# A minibinder against a bacterial Activator of Hsp90 ATPase homologue domain

The binder covered an exposed strand, the loop preceding it and a neighbouring, largely hydrophobic helix face. This surface belongs to the target, a bacterial Activator of Hsp90 ATPase homologue 1/2-like C-terminal domain-containing protein. None of these binders was made or assayed; all structures and binding effects are predictions.

Target sequence: MGNSRPELSPVVNTTMLIRRPPAEVFRAFTDPELTTKIWFTKSSGPVEPGAELRWTWEMYDLSITVRVKEFEQDRRFVIEWQNGPRPTTWEMRFTPYPDDTTKVDLTETGFGGDDPEAVVAWAMGSMGGFTEVLAAAKALLEHDIVLTLVADRHPDGIGGS

Starting binder, 67 residues: GEKRTFILKWYTADAVLQLNLTSDDENTIKLFEEFSKEFEEAIKDPNFDGEDFLKMFRELYEKVKAQ

The two are predicted to dock like this:
Amino acid sequence: MGNSRPELSPVVNTTMLIRRPPAEVFRAFTDPELTTKIWFTKSSGPVEPGAELRWTWEMYDLSITVRVKEFEQDRRFVIEWQNGPRPTTWEMRFTPYPDDTTKVDLTETGFGGDDPEAVVAWAMGSMGGFTEVLAAAKALLEHDIVLTLVADRHPDGIGGS
Amino acid sequence: GEKRTFILKWYTADAVLQLNLTSDDENTIKLFEEFSKEFEEAIKDPNFDGEDFLKMFRELYEKVKAQ
């Protein structure tokens, strides 16, 4: 019988132009002074080479551990976290564009599991969640507006992803 | 038997859905070969959607389990 099983392996991609220079946009996702306004509410430290961080959504009493696998200042980083029954890996890339603008591209890979609908759901949840966080960062950086998106998207609590 | 892997990709507007079919069982490998051909034809239809894909995948999974 061996290891005879079909397996889905989605790849999530999402993109946002944020009209600020790469160093500023990169900081919005690496410095807890900013990340805690757009996403999680507490972090044990900044995203930096080799870091193992604890990200907390205090309103849900929810914490996860994430690991910074790769880091290139103002250009990209790679994080491993648990998304479903297996860890996944996601990369955020920051490409300079004209007029002090940054193209942010995010790719998440490594999704898997025995239930195909669950695997797709985890991937779609990440795509939606990352798109929302990118929009929140755009609002904060371009307009100095805190959207409180995570709380308002999940008024009854977060159920996985 | 020798281990074989089939990698099938369906490119959508929002994501790439990748299916990995791995087996060292000759009967299961034949199921994967047949599915691969059916899948490649199915994705040529612009009306083929995620619900159709999950249905095909479930049917394959059940055939593999039934062995």

Each trial edited the template, meaning the best binder so far.

## The target's N-terminal loop and strand

Trial 1 changed leucine 21 to isoleucine and aspartate 25 to serine, and computed binding went up. On the binder's second strand, Ile21 met target Leu8, where leucine had made no steady contact. Loop position 25 stayed unengaged, while binder Ser23 gained target Pro6. Neither edit could be credited alone, and both were kept.

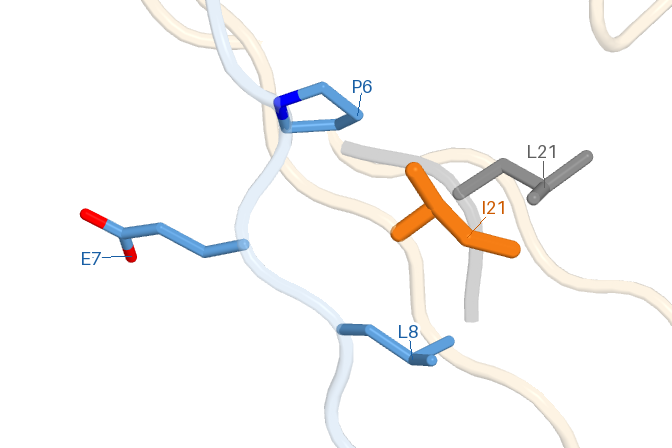
Leucine 21 (gray, old binder overlaid on the new pose) to isoleucine (orange), with target Pro6, Glu7 and Leu8 (blue). The close-ups each come from a single predicted structure, whose polar contacts are dashed; the text goes by what most predictions agree on, which may be fewer bonds.

In trial 2, lysine 65 to aspartate strengthened the modelled interaction. Lys65, on the binder's second helix, had lacked a steady partner, whereas Asp65 formed a salt bridge with target Arg5. A negative charge probably suited this basic neighbour better. The edit joined the template.

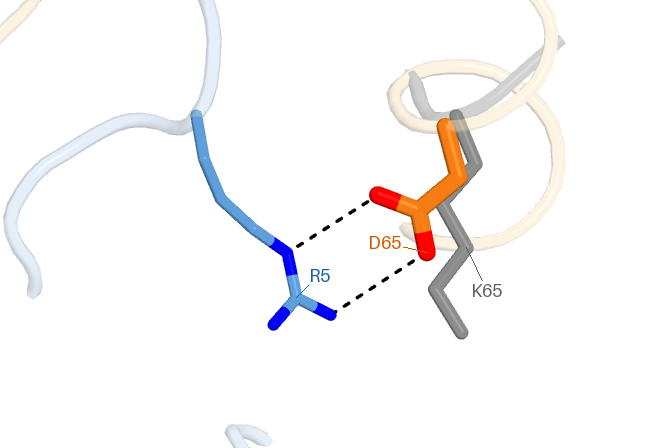
Lysine 65 to aspartate, with target Arg5.

Trial 3, alanine 15 to glycine, was expected to enhance affinity greatly and was carried forward. Ala15, on the second strand, had rested against target Thr14 and Met127, which glycine only brushed. Binder Asp14 traded a backbone hydrogen bond with target Thr15 for one with Thr14, and settled against target Met127 and Gly128. Removing the methyl group may have let the adjoining loop sit closer.

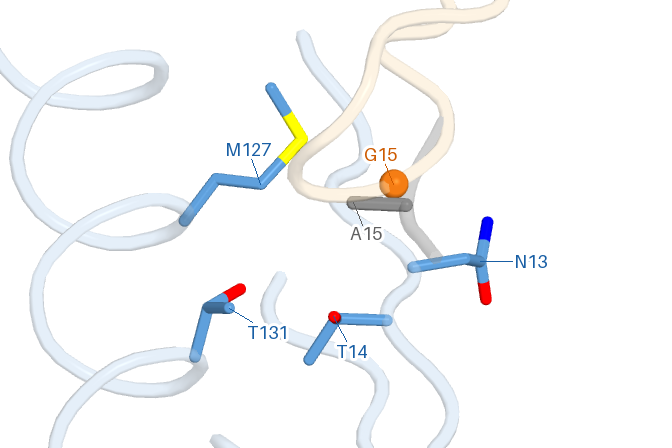
Alanine 15 to glycine, with target Asn13, Thr14, Met127 and Thr131.

## The target's helix face and adjoining strand

Trial 4 combined serine 25 to aspartate with phenylalanine 53 to leucine; computed binding went down, and both were dropped. Asp25 merely grazed target Asn3. On the second helix, Leu53 touched target Val120 as phenylalanine had, but binder Leu19 lost target Val120 and binder Phe57 lost target Pro116.

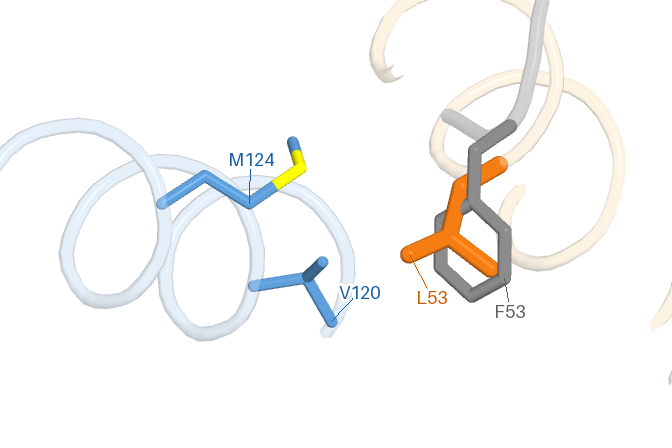
Phenylalanine 53 to leucine, with target Val120 and Met124.

Valine 16 to isoleucine, in trial 5, left computed binding about level and was not adopted. Both residues paired with target Asn13 through the backbone, a bond that an extra methyl group need not disturb. Binder Val64 gained target Arg5 without evident benefit.

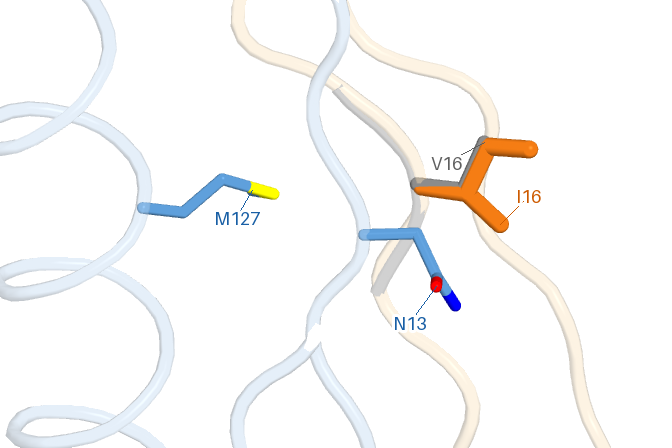
Valine 16 to isoleucine, with target Asn13 and Met127.

Trial 6 made the edit phenylalanine 53 to leucine alone, and the modelled interaction got weaker. Position 53 again kept target Val120, while binder Leu19 and Phe57 suffered the same losses as in trial 4. In this template, which stayed unchanged, the ring may have helped position its neighbours.

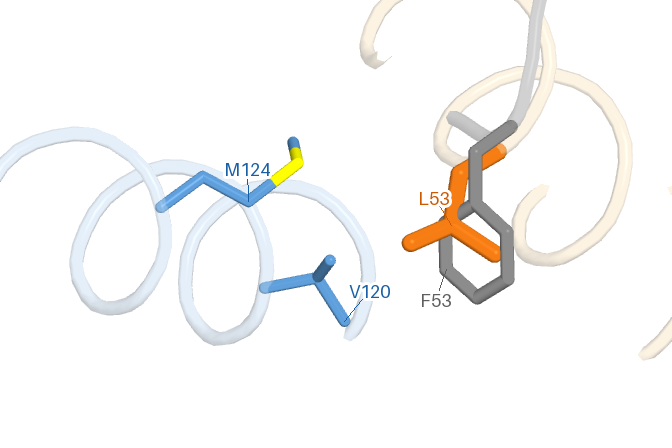
Phenylalanine 53 to leucine, beside target Val120 and Met124.

In trial 7, phenylalanine 57 to isoleucine was expected to leave affinity much the same. The smaller helix residue held target Pro116 and Val120 but lost Leu8, as did binder Leu19. Binder Tyr61 reached that leucine instead and hydrogen-bonded to the backbone of target Pro6, perhaps compensating. The template kept phenylalanine.

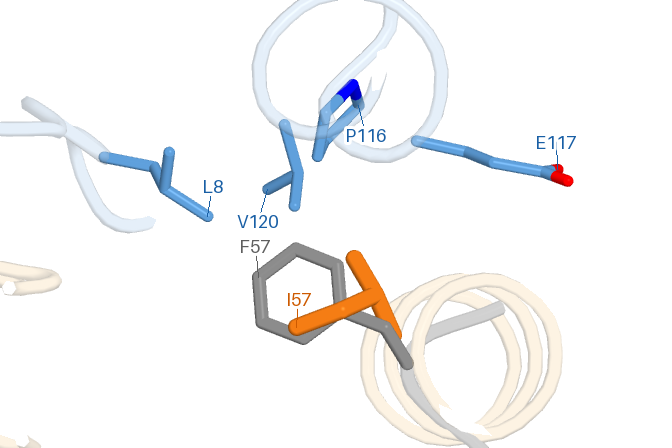
Phenylalanine 57 to isoleucine, with target Leu8, Pro116, Glu117 and Val120.

Trial 8 changed leucine 17 to valine, and computed binding fell sharply. Leu17 had extended from the second strand to target Met124; valine lay against target Val12 and Met127 instead. Binder Trp10 picked up Met124, but binder Leu54 lost it and binder Asp14 lost its packing against target Thr131. Leucine's longer reach apparently mattered, and it stayed.

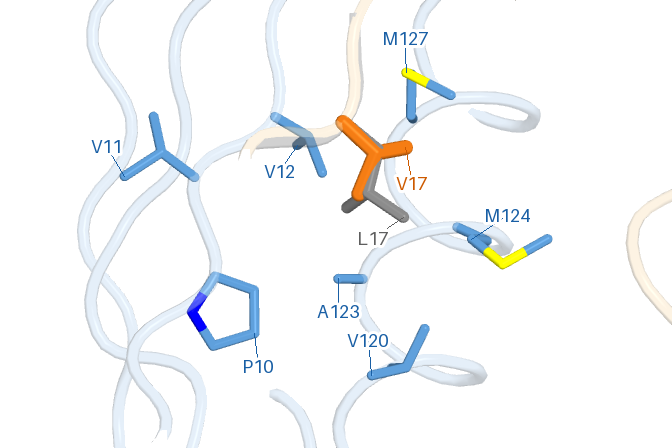
Leucine 17 to valine, with target residues including Val12, Met124 and Met127.

## The strand pairing and the patch around target Leu8

Trial 9 brought together isoleucine 21 to leucine, serine 25 to aspartate and phenylalanine 57 to isoleucine. The modelled interaction held roughly steady, so the template remained. Leu21 kept target Leu8 but lost Pro6, which Ile21 touched in this template, and Asp25 skimmed target Gly2 and Asn3. Ile57 retained all the ring's partners, while binder Tyr61 gained target Leu8, possibly balancing the losses.

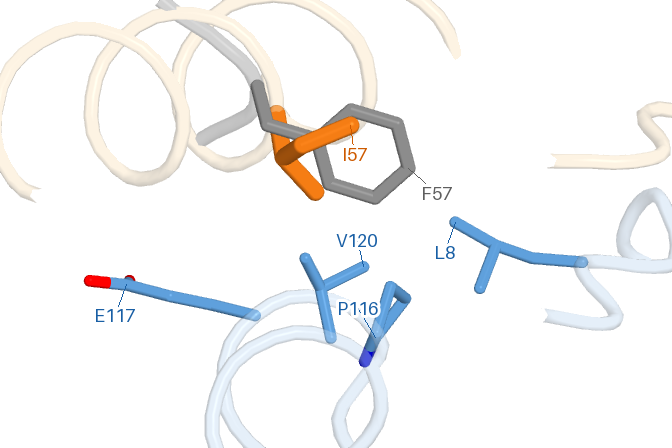
Phenylalanine 57 to isoleucine, beside target Leu8, Pro116, Glu117 and Val120.

Trial 10 made just two of those edits, isoleucine 21 to leucine and serine 25 to aspartate, and was expected to reduce affinity. Position 21 again lost target Pro6, position 25 had no steady partner, and binder Leu19 left target Leu8 and Val120. The pair was discarded. Comparison with trial 9 suggested that Ile57 helped in this background.

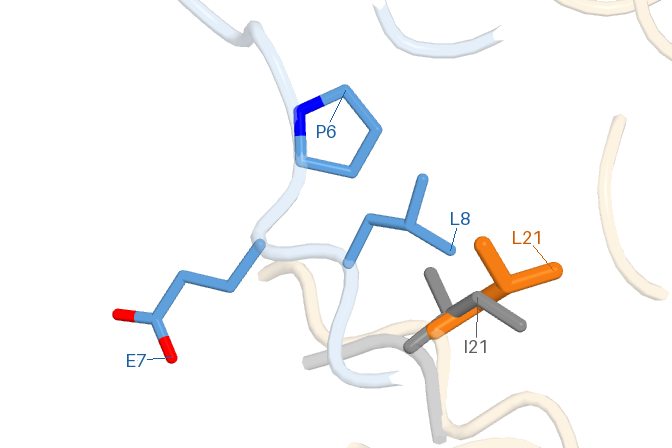
Isoleucine 21 to leucine, with target Pro6, Glu7 and Leu8.

With valine 16 to leucine, leucine 19 to valine and asparagine 20 to tyrosine, trial 11 lowered computed binding. Backbone pairing survived at positions 16 and 20. However, Leu19 had nestled against target Leu8, Pro10 and Val120, whereas valine made only glancing contacts. Tyr20 gained target Val11 but lacked asparagine's extra hydrogen bond to the target Ser9 backbone. Either loss could have contributed, and no edit was kept.

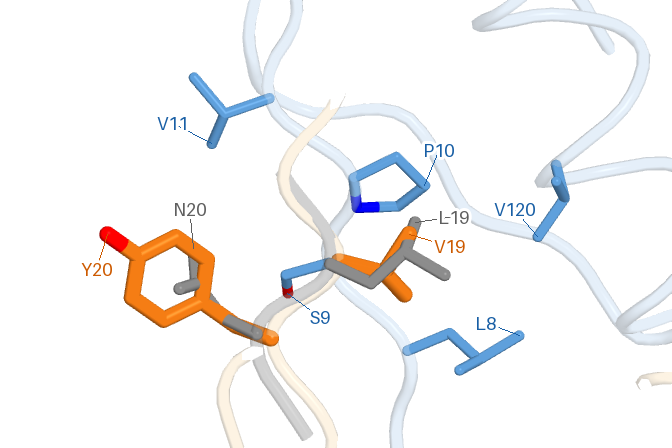
Asparagine 20 to tyrosine and leucine 19 to valine, with target Leu8 through Val11 and Val120.

Trial 12 changed valine 16 to glutamate, glutamine 18 to glutamate and tyrosine 61 to phenylalanine. The modelled interaction weakened, and the set was rejected. Both glutamates preserved backbone pairing, with Glu16 adding a hydrogen bond to target Asn13 and Glu18 leaning on target Val11. Phe61 kept target Pro6 and Pro116 but lost Arg5, and binder Ile21 lost target Pro6. The missing hydroxyl or the added charges may have outweighed the gains.

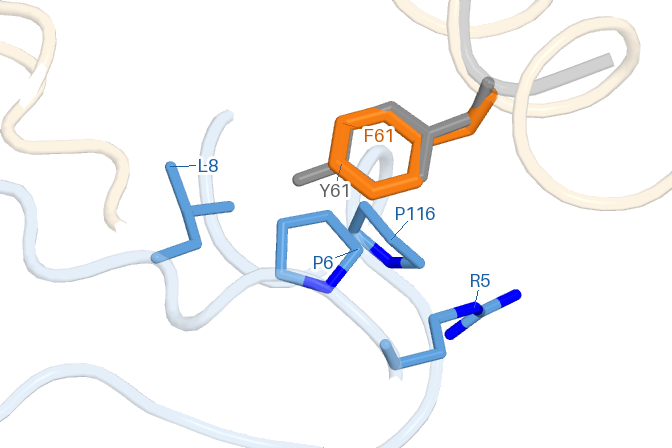
Tyrosine 61 to phenylalanine, with target Arg5, Pro6, Leu8 and Pro116.

Trial 13 combined isoleucine 21 to leucine, phenylalanine 53 to leucine and phenylalanine 57 to isoleucine. Computed binding rose, and all three entered the template. Positions 53 and 57 kept their partners, while Leu21 held only target Leu8. Binder Tyr61 gained target Leu8 and a hydrogen bond to the Pro6 backbone, and binder Gln18 settled on target Val11, although binder Leu19 and Ser23 lost contacts. Since Leu53 alone had been unfavourable and Ile57 alone neutral, the side chains probably fitted as a group. The contacts did not fully explain the gain.

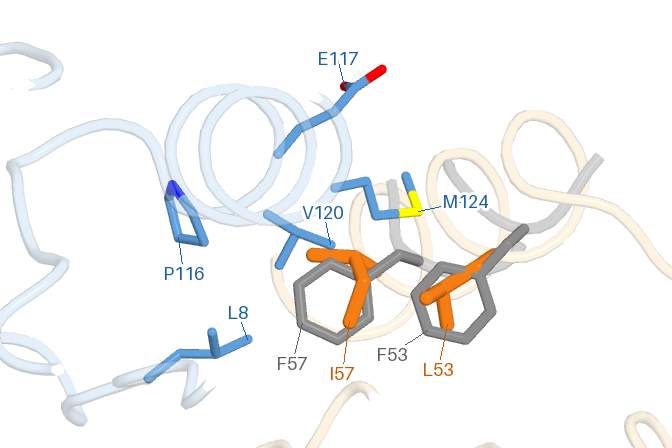
Phenylalanine 57 to isoleucine and phenylalanine 53 to leucine, with target Leu8, Pro116, Val120 and Met124.

## The helix surface around target Ala121

In trial 14, leucine 54 to alanine was expected to reduce affinity and was set aside. From the second helix, Leu54 had spanned target Glu117, Val120, Ala121 and Met124. Alanine reached only Glu117, presumably leaving hydrophobic surface poorly covered.

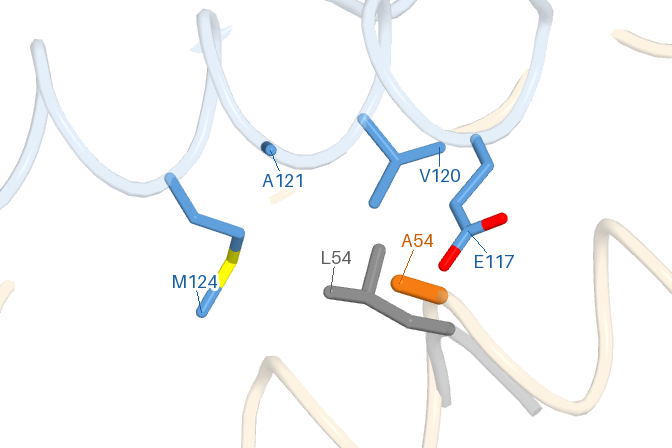
Leucine 54 to alanine, with target Glu117, Val120, Ala121 and Met124.

Leucine 54 to tryptophan, in trial 15, made the modelled interaction far weaker. The indole kept target Val120 and Ala121 but lost Glu117 and Met124, and binder Tyr61 came off target Leu8, as it had with alanine. The rigid double ring was probably too bulky here, and leucine remained.

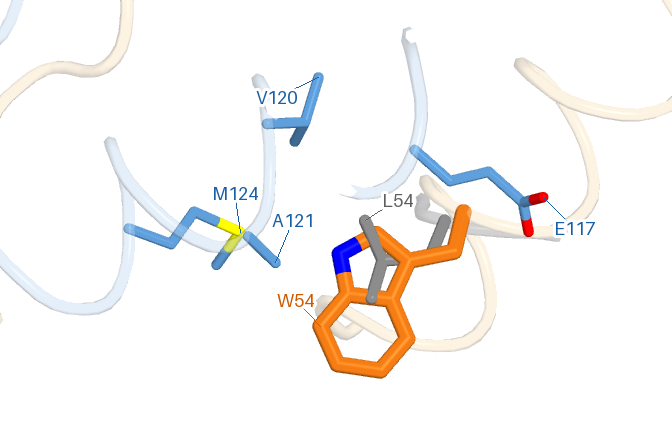
Leucine 54 to tryptophan, with target Glu117, Val120, Ala121 and Met124.

Trial 16 paired asparagine 20 to aspartate with leucine 54 to phenylalanine, and computed binding went down. Asp20 kept backbone pairing with target Ser9 but, lacking an amide donor, lost the additional hydrogen bond. Phe54 retained leucine's partners, though binder Arg58 no longer lay closely against target Glu117. Either edit could have been responsible, and neither was kept.

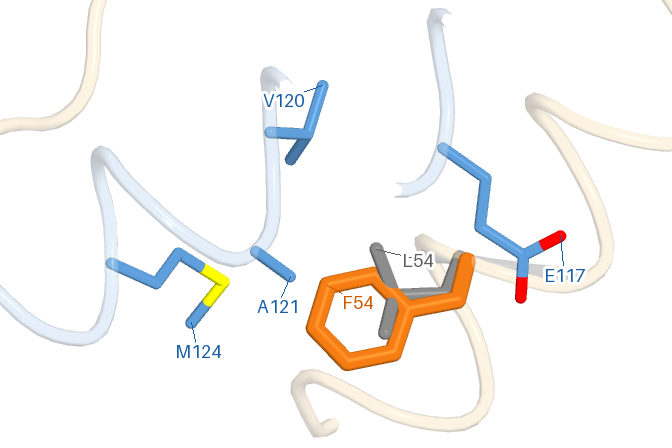
Leucine 54 to phenylalanine, with target Glu117, Val120, Ala121 and Met124.

## The whole interface

The best design came from trial 13, with a confidently predicted interface and computed binding far above the start. Its net edits were alanine 15 to glycine, aspartate 25 to serine, phenylalanine 53 to leucine, phenylalanine 57 to isoleucine and lysine 65 to aspartate.

Final binder: GEKRTFILKWYTADGVLQLNLTSDSENTIKLFEEFSKEFEEAIKDPNFDGEDLLKMIRELYEKVDAQ

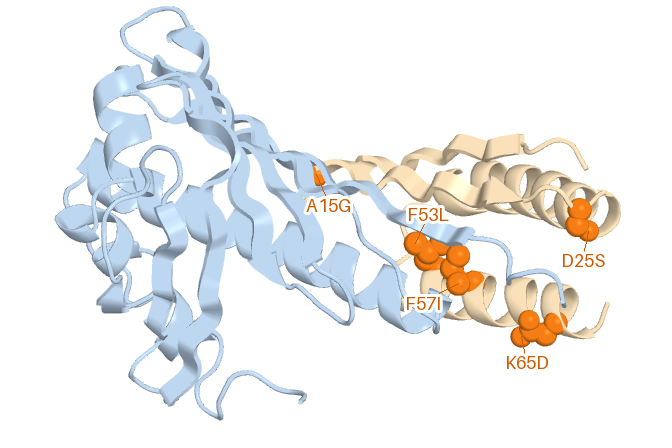
The final complex, with the target pale blue, the binder pale orange and side chains differing from the start as orange spheres.

For this target, the predictions favored a binder strand whose positions 16, 18, 20 and 22 paired through the backbone with target Asn13, Val11, Ser9 and Glu7. They preferred glycine at 15, beside binder Asp14, and leucine at 17 to reach target Met124. Support for leucine at 19 and a hydrogen-bond donor at 20 came only from combined edits.

On the binder's second helix, they favored medium-sized aliphatic residues over target Val120: leucine at 54, and Leu53 with Ile57 when accompanied by Leu21. Binder Tyr61 covered target Pro6, while binder Arg58 and Asp65 complemented the charges of target Glu117 and Arg5. The predictions argued against shortening position 17 to valine, placing a tiny or very bulky residue at 54, and swapping Phe53 for leucine on its own.